The starting design was a 71-residue minibinder that laid its second and third helices against a LytTR family transcriptional regulator from Bacteroidota.

The target sequence, possibly one domain of the protein: MIHISRSLPLPRPELVIRLESDASYTNIYYKNQPRPVLMSRTLLHFQRGLPSFWRVSKSALVNPAYVVGIVREDKKYYVRMTDDTLVLIARRRQEETLAALKAISQSD

The starting binder sequence: NSETAEEQLRAVMRLEGVDPERLVRRHVESYANWRASGPEAAREITAFFAREYGVDPEPLAELLEAAVRAQ

Computed backbone of the complex, before any changes:
């Protein structure tokens, strides 16, 4: 729906679970793929084409369609993904991420 | 136009700071996995890589196919 301003940056974006920044690289995790696709691009580069994804930290962009919930452990908050990955939520992003999850849960 | 497709691709990748042989090793496994889903999936992932690296998809597909066969 919101790819009018530019073409989608990723093939099959509906199958993308999350993206993770590692220094100058981005790992793109796909459902049903054994390994991520590794690109020499910033997370911001891909975020521009994925407006519905949640930026939960400087290093992580998650697809809400694959979010199971929020987990609190040792005073930190994580997004739990459908593949059981725990993605740390930066302190500055905690309130907005929790609100976004609550909004999806209540609107469903 | 006198450069081979591989030489052209190598030149672009070096400008972006990526060793072409390392790029092939990085992507050949992902390409193979997508390829196993059918020719449409292979074209989709190749088009994505080509767009991201600023090269034509045909020479990139040739490079990736050669890499798959070499495994």
């Amino acid at each position: 729906m919101i790819h009018i301003s530019r073409s989608l940056p990723l093939p099959r974006p509906e199958l993308v679970i999350r993206l993770e920044s590692d220094a100058s690289y981005t790992n793109i995790y796909y459902k049903n793929q054994p390994r991520p696709v590794l690109m020499s691009r910033t997370l911001l580069h891909f975020q521009r084409g994925l407006p519905s994804f949640w930026r939960v930290s400087k290093s992580a962009l998650v697809n809400p369609a694959y979010v199971v919930g929020i987990v609190r452990e040792d005073k930190k908050y994580y997004v739990r993904m459908t593949d059981d990955t725990l993605v740390l939520i930066a302190r500055r992003r905690q309130e907005e991420t929790l609100a976004a999850l609550k909004a999806i849960s209540q609107s469903d | 136009n006198s450069e081979t497709a591989e030489e052209q691709l190598r030149a672009v990748m070096r400008l972006e700071g990526v060793d072409p042989e390392r790029l092939v090793r990085r992507h050949v496994e992902s390409y193979a996995n997508w390829r196993a889903s059918g020719p449409e999936a292979a074209r989709e992932i190749t088009a994505f890589f080509a767009r991201e690296y600023g090269v034509d998809p045909e020479p990139l597909a040739e490079l990736l196919e050669a890499a798959v066969r070499a495994q």

All structures and binding changes described here were predicted computationally, not observed in experiments.

On binder helix 2, Arg26 rested against target Tyr25 and Leu38, while Glu29, Asn33 and Trp34 met the target loop from Gln33 to Arg35. On helix 3, Phe48, Phe49 and Tyr53 gathered around target Met39, and Glu44 and Glu52 formed salt bridges with target Arg12 and Arg41, respectively. Each step mutated the best design so far.

The first step, E44F, scored below the starting design. Binder Glu44 had paired with target Arg12, and phenylalanine has no charge to offer that partner. The variant could not be placed reliably, so the lost salt bridge was only a likely explanation.

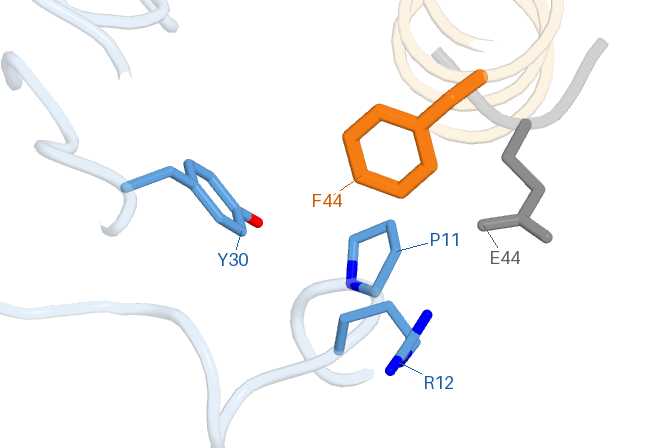
E44F, with the old side chain in gray, the new one in orange, and target Pro11, Arg12 and Tyr30 in blue. The close-ups each come from a single predicted structure, whose polar contacts are dashed; the description keeps to bonds found in a majority of the models.

R26V/S30L was strongly disfavored by the calculation. Binder Arg26 had lain along target Tyr25 and Leu38, while Ser30 only grazed target Pro36 and Val37. No dependable pose emerged. Valine may have been too short, leucine too bulky, or both.

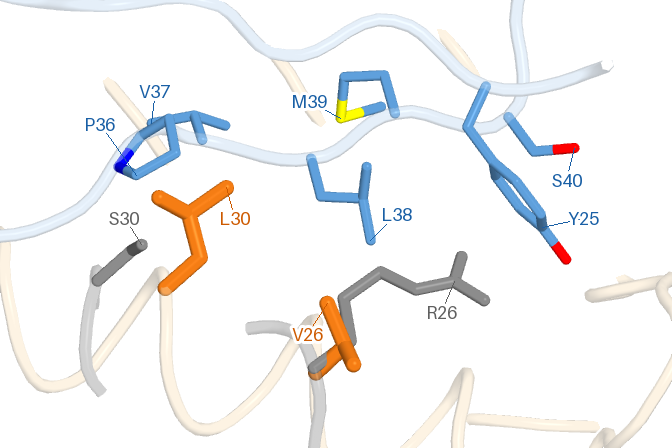
R26V/S30L laid onto the earlier design's pose, near target Tyr25, Pro36, Val37 and Leu38.

E29D/E44Y scored far below the starting design. It altered two salt bridges, shortening the binder's acid beside target Arg35 and removing the one beside target Arg12. The binding geometry became uncertain, and the cost could not be divided between the mutations.

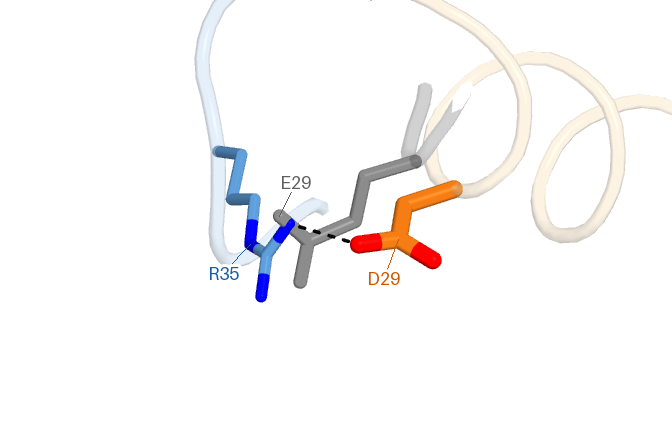
E29D beside target Arg35.

F48I was predicted to strengthen binding greatly and became the best design so far. Binder Phe48 had touched target Leu10, Pro11, Met39 and Phe46; the smaller isoleucine kept only Pro11 and Met39. Elsewhere, the binder gained a backbone hydrogen bond from Val18 to target Tyr25, a salt bridge from Arg22 to target Asp22, and packing of Leu23 against target Leu38. It lost the contacts of Arg26 with target Tyr25, Trp34 with target Arg12, and Arg51 with the target's Leu8 backbone. The benefit may have come from the binder settling differently as a whole.

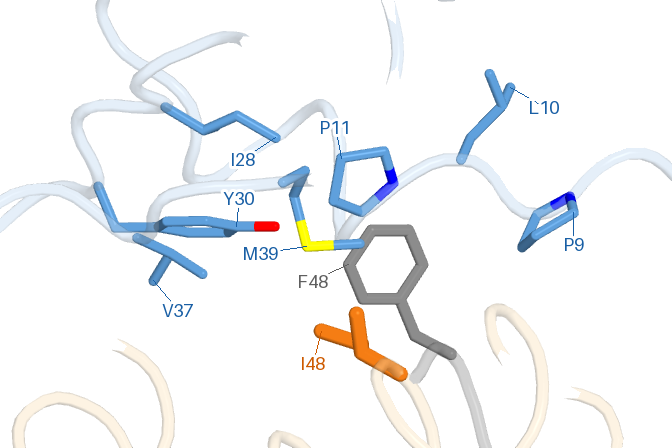
F48I among target Leu10, Pro11, Val37 and Met39.

E29R/I48V, made on that new background, underperformed it by a wide margin in silico. Arginine put a positive charge where binder Glu29 had paired with target Arg35, and valine trimmed the side chain covering target Pro11 and Met39. Repulsion and poorer packing were both plausible, but there was no trustworthy structure to check.

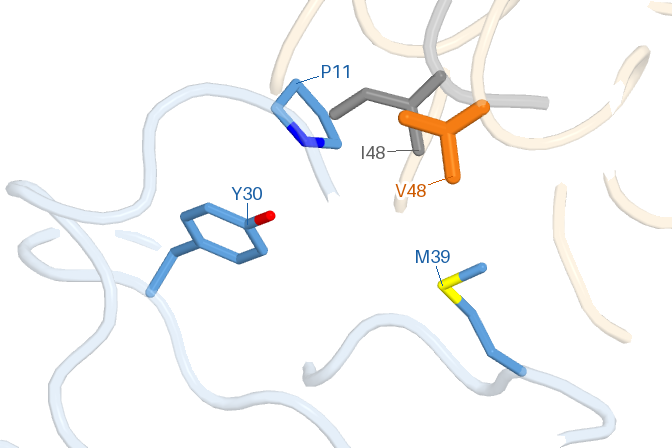
I48V near target Pro11, Tyr30 and Met39.

The calculation strongly disfavored Y53R. Binder Tyr53 had only brushed target Ser40 in the F48I design. Arginine made a hydrogen bond to that serine, while binder Trp34 lost its contact with target Gln33. These small changes did not readily explain so large a drop, and showed that a new hydrogen bond need not improve a design.

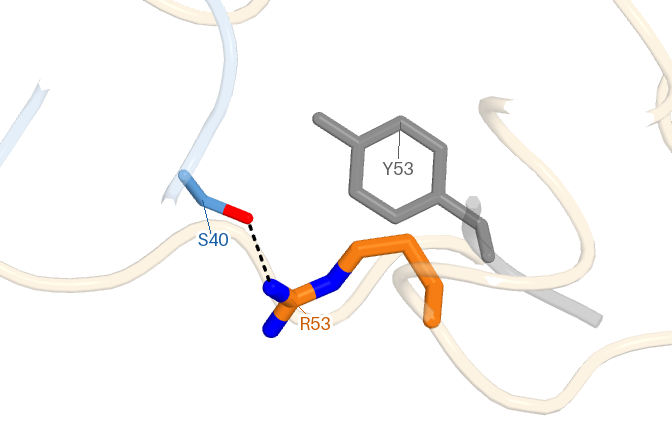
Y53R beside target Ser40.

L23V/R26Y was predicted to weaken binding sharply. Both original binder residues had leaned on target Leu38, and Arg26 also donated hydrogen bonds to target Asn27 and the Pro36 backbone. The variant had no well-defined placement. Valine has less reach than leucine, and tyrosine cannot copy arginine's hydrogen bonding, so either could have loosened this part of helix 2.

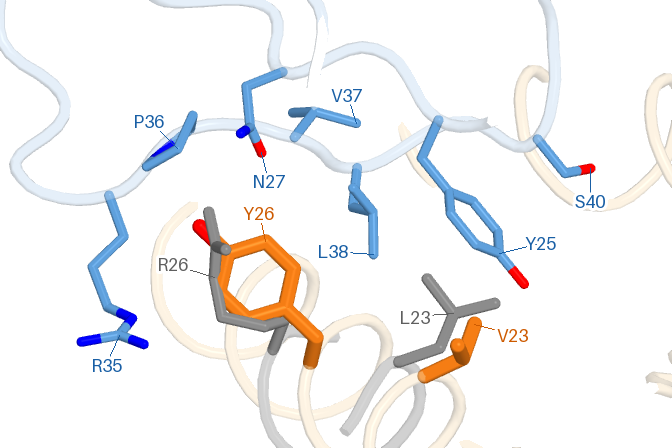
L23V/R26Y near target Tyr25, Asn27, Pro36 and Leu38.

E29Q scored far below the best design so far. Glutamine has nearly the shape of glutamate but no charge, making this a clean test of the binder's salt bridge to target Arg35. The complex could no longer be modelled with confidence, which suggested that the charge itself mattered.

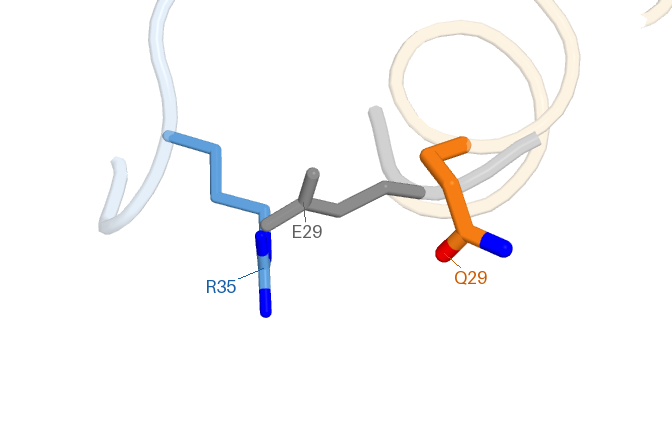
E29Q beside target Arg35.

N33D outperformed the F48I design in silico and was carried forward along with Ile48. Binder Asp33 kept the contact that asparagine had made with target Pro34 and added a salt bridge to target Arg35. That arginine now had two acidic partners, binder Glu29 and Asp33, a plausible source of the gain.

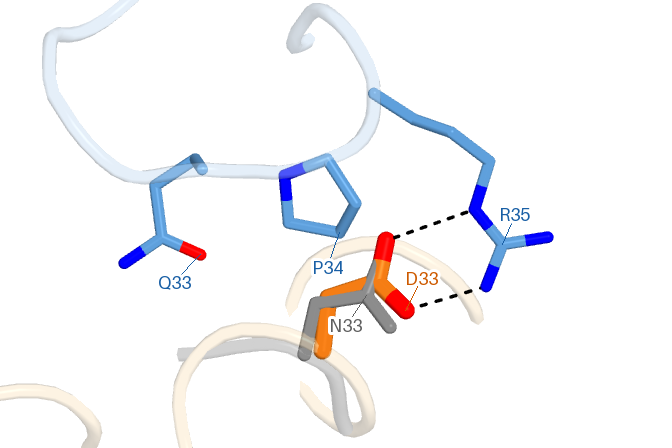
N33D beside target Gln33, Pro34 and Arg35.

S30V/Y53F was heavily disfavored against the N33D/F48I design. In that design, binder Ser30 sat against target Val37, and Tyr53 made a hydrogen bond to target Ser40. Both hydroxyls were removed, and the pose was left unresolved. Crowding by the branched valine or loss of the tyrosine's hydrogen bond could have been responsible.

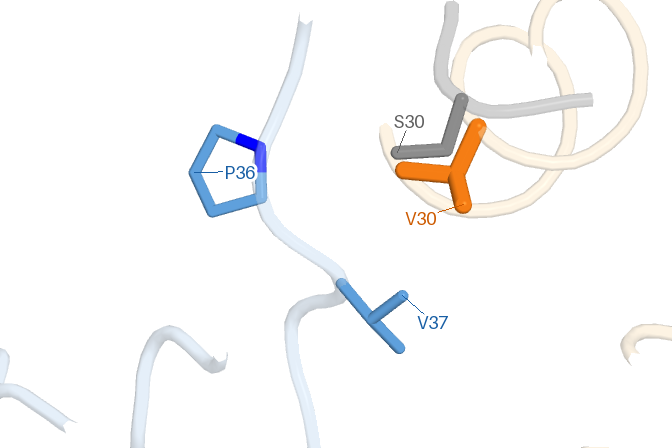
S30V near target Pro36 and Val37.

With D33S/I45D, predicted binding weakened greatly. Serine gave up the salt bridge from binder Asp33 to target Arg35, and aspartate replaced binder Ile45, which had nestled against target Val37. Burying a charge against a hydrophobic surface is usually costly, but with paired mutations and no credible pose, that remained an inference.

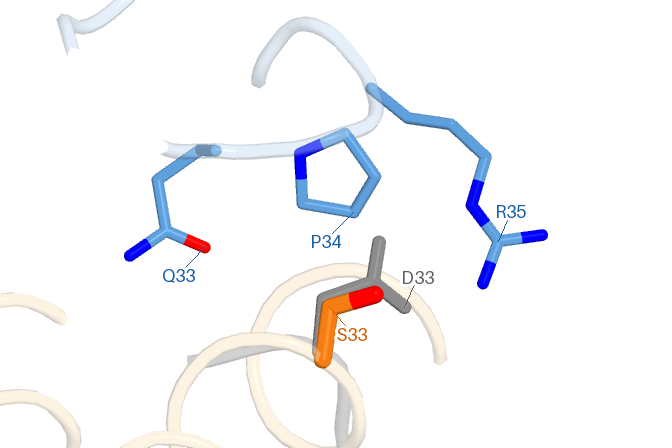
D33S laid onto the earlier design's pose, beside target Gln33, Pro34 and Arg35.

E44D/I48F scored above the best design so far and replaced it, with Asp33 retained. The shorter binder Asp44 still paired with target Arg12, and the restored Phe48 regained target Leu10 and Phe46. Binder Trp34 again touched target Arg12, while Glu52 traded packing against target Arg41 for a backbone hydrogen bond to it and gained a hydrogen bond to target His45. Since isoleucine had earlier been strongly favored at position 48, the preference there may have depended on the aspartates at 33 and 44. Neither mutation was tested alone on this background.

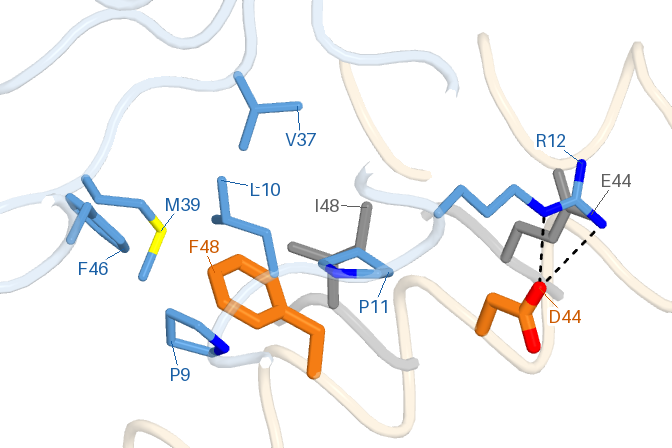
E44D/I48F among target Leu10, Pro11, Arg12, Met39 and Phe46.

V18G left predicted binding about the same and was not kept. Binder Val18, in a loop, was now only skimming target Tyr25, and glycine did likewise. The side chain apparently contributed little.

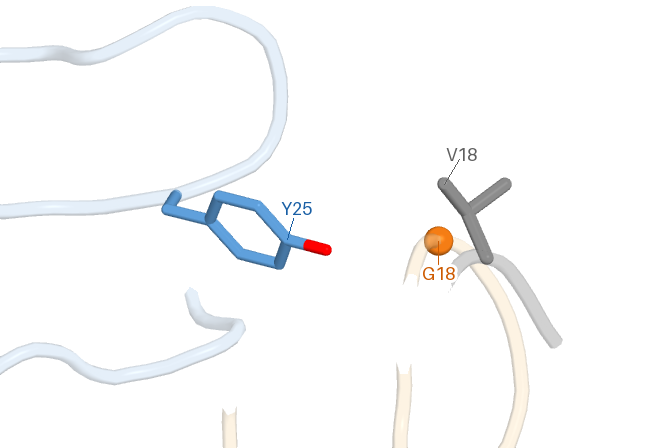
V18G near target Tyr25.

E40Q scored about level with the best design so far, which stayed in place. Binder residue 40 was at the edge of contact with target Arg12 as either glutamate or glutamine. The same substitution had been very costly at position 29, probably because that glutamate formed a salt bridge and this one did not.

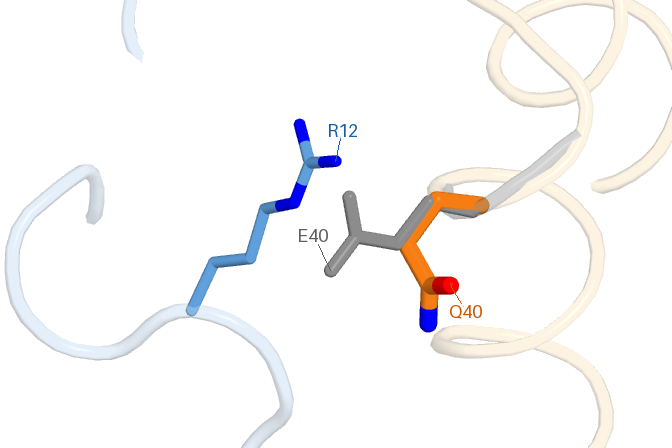
E40Q near target Arg12.

W34F/A41L underperformed in silico. Binder Trp34 had spanned target Pro11, Arg12, Tyr30, Gln33 and Val37, whereas phenylalanine no longer reached Pro11 or Arg12. Binder Leu41 pressed against target Arg12 and Tyr30, where alanine had hardly reached Arg12. The leucine may have failed to make up for the smaller ring, or carried a cost of its own.

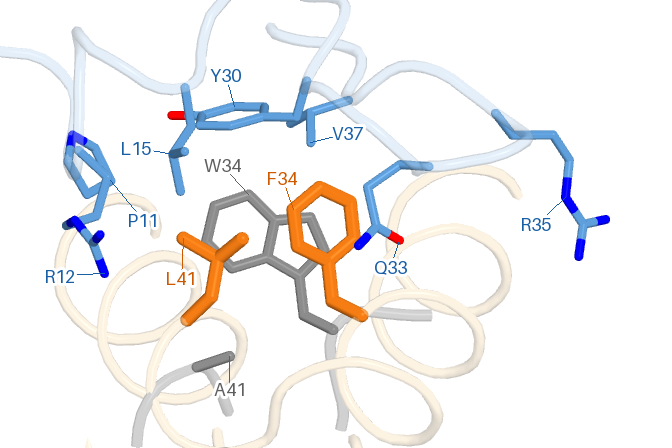
W34F/A41L among target Pro11, Arg12, Tyr30, Gln33 and Val37.

V18G/D33N was neither favored nor disfavored to any clear degree, and was not adopted. Binder residue 18 stayed marginal to target Tyr25, and Asn33 kept target Pro34 but lost the salt bridge to Arg35. Binder Arg26 moved against the like-charged target Arg35 and lost its hydrogen bond to target Asn27, and binder Ser37 lost its own to target Gln33. The contacts did not explain the even result, which cast doubt on how much Asp33 contributed in this background.

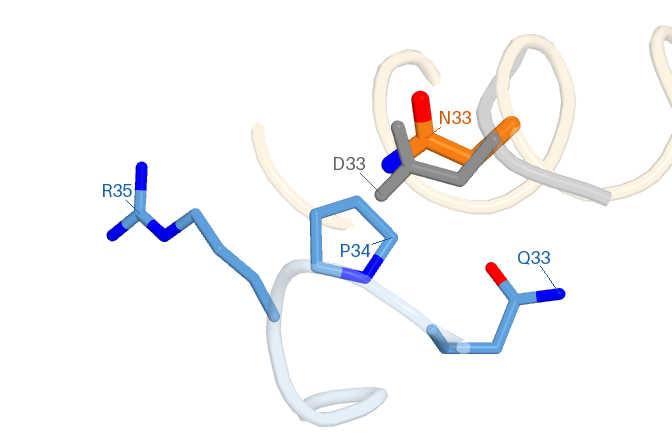
D33N beside target Gln33, Pro34 and Arg35.

The best design overall came from the E44D/I48F step. With position 48 back to phenylalanine, it differed from the start only by N33D/E44D, yet it scored far above the start and had a confidently predicted interface.

Its sequence: NSETAEEQLRAVMRLEGVDPERLVRRHVESYADWRASGPEAARDITAFFAREYGVDPEPLAELLEAAVRAQ

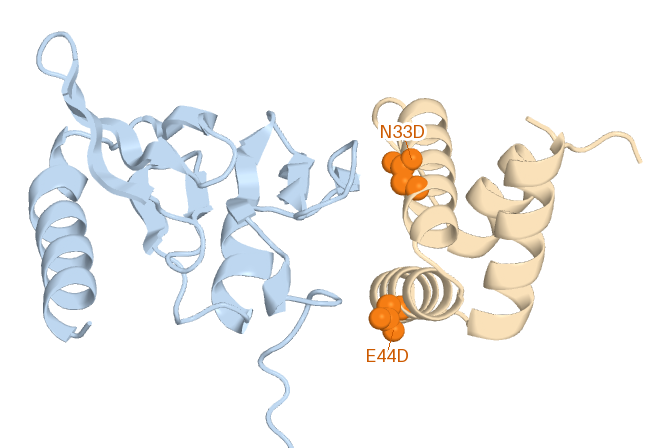
The final complex, with the target in pale blue, the binder in pale orange and the N33D/E44D side chains as orange spheres.

Taken together, the predictions favored a binder with a hydrophobic center and acids placed to meet the target's arginines. In the center, binder Leu23, Ile45, Phe48, Phe49 and Tyr53 covered the target strand from Val37 to Met39, and the broad ring of Trp34 reached from that strand to target Pro11 and Arg12. Position 48 suited phenylalanine or isoleucine, depending on context. Among the binder's acids, Glu29 facing target Arg35 had the clearest support. Position 44 did well with an acid facing target Arg12, and Asp33 helped in one background but appeared dispensable in another. Binder Glu52 and Arg22 paired with target Arg41 and Asp22, though neither was ever mutated.

The calculations argued against neutralizing binder Glu29, putting an aromatic ring at 44, or replacing Tyr53 with arginine. Less directly, because the evidence came from paired mutations, they favored keeping Leu23, Arg26 and Trp34, a small residue at 30 and a hydrophobic one at 45. Binder positions 18 and 40, on the rim, tolerated the substitutions tried with little predicted effect.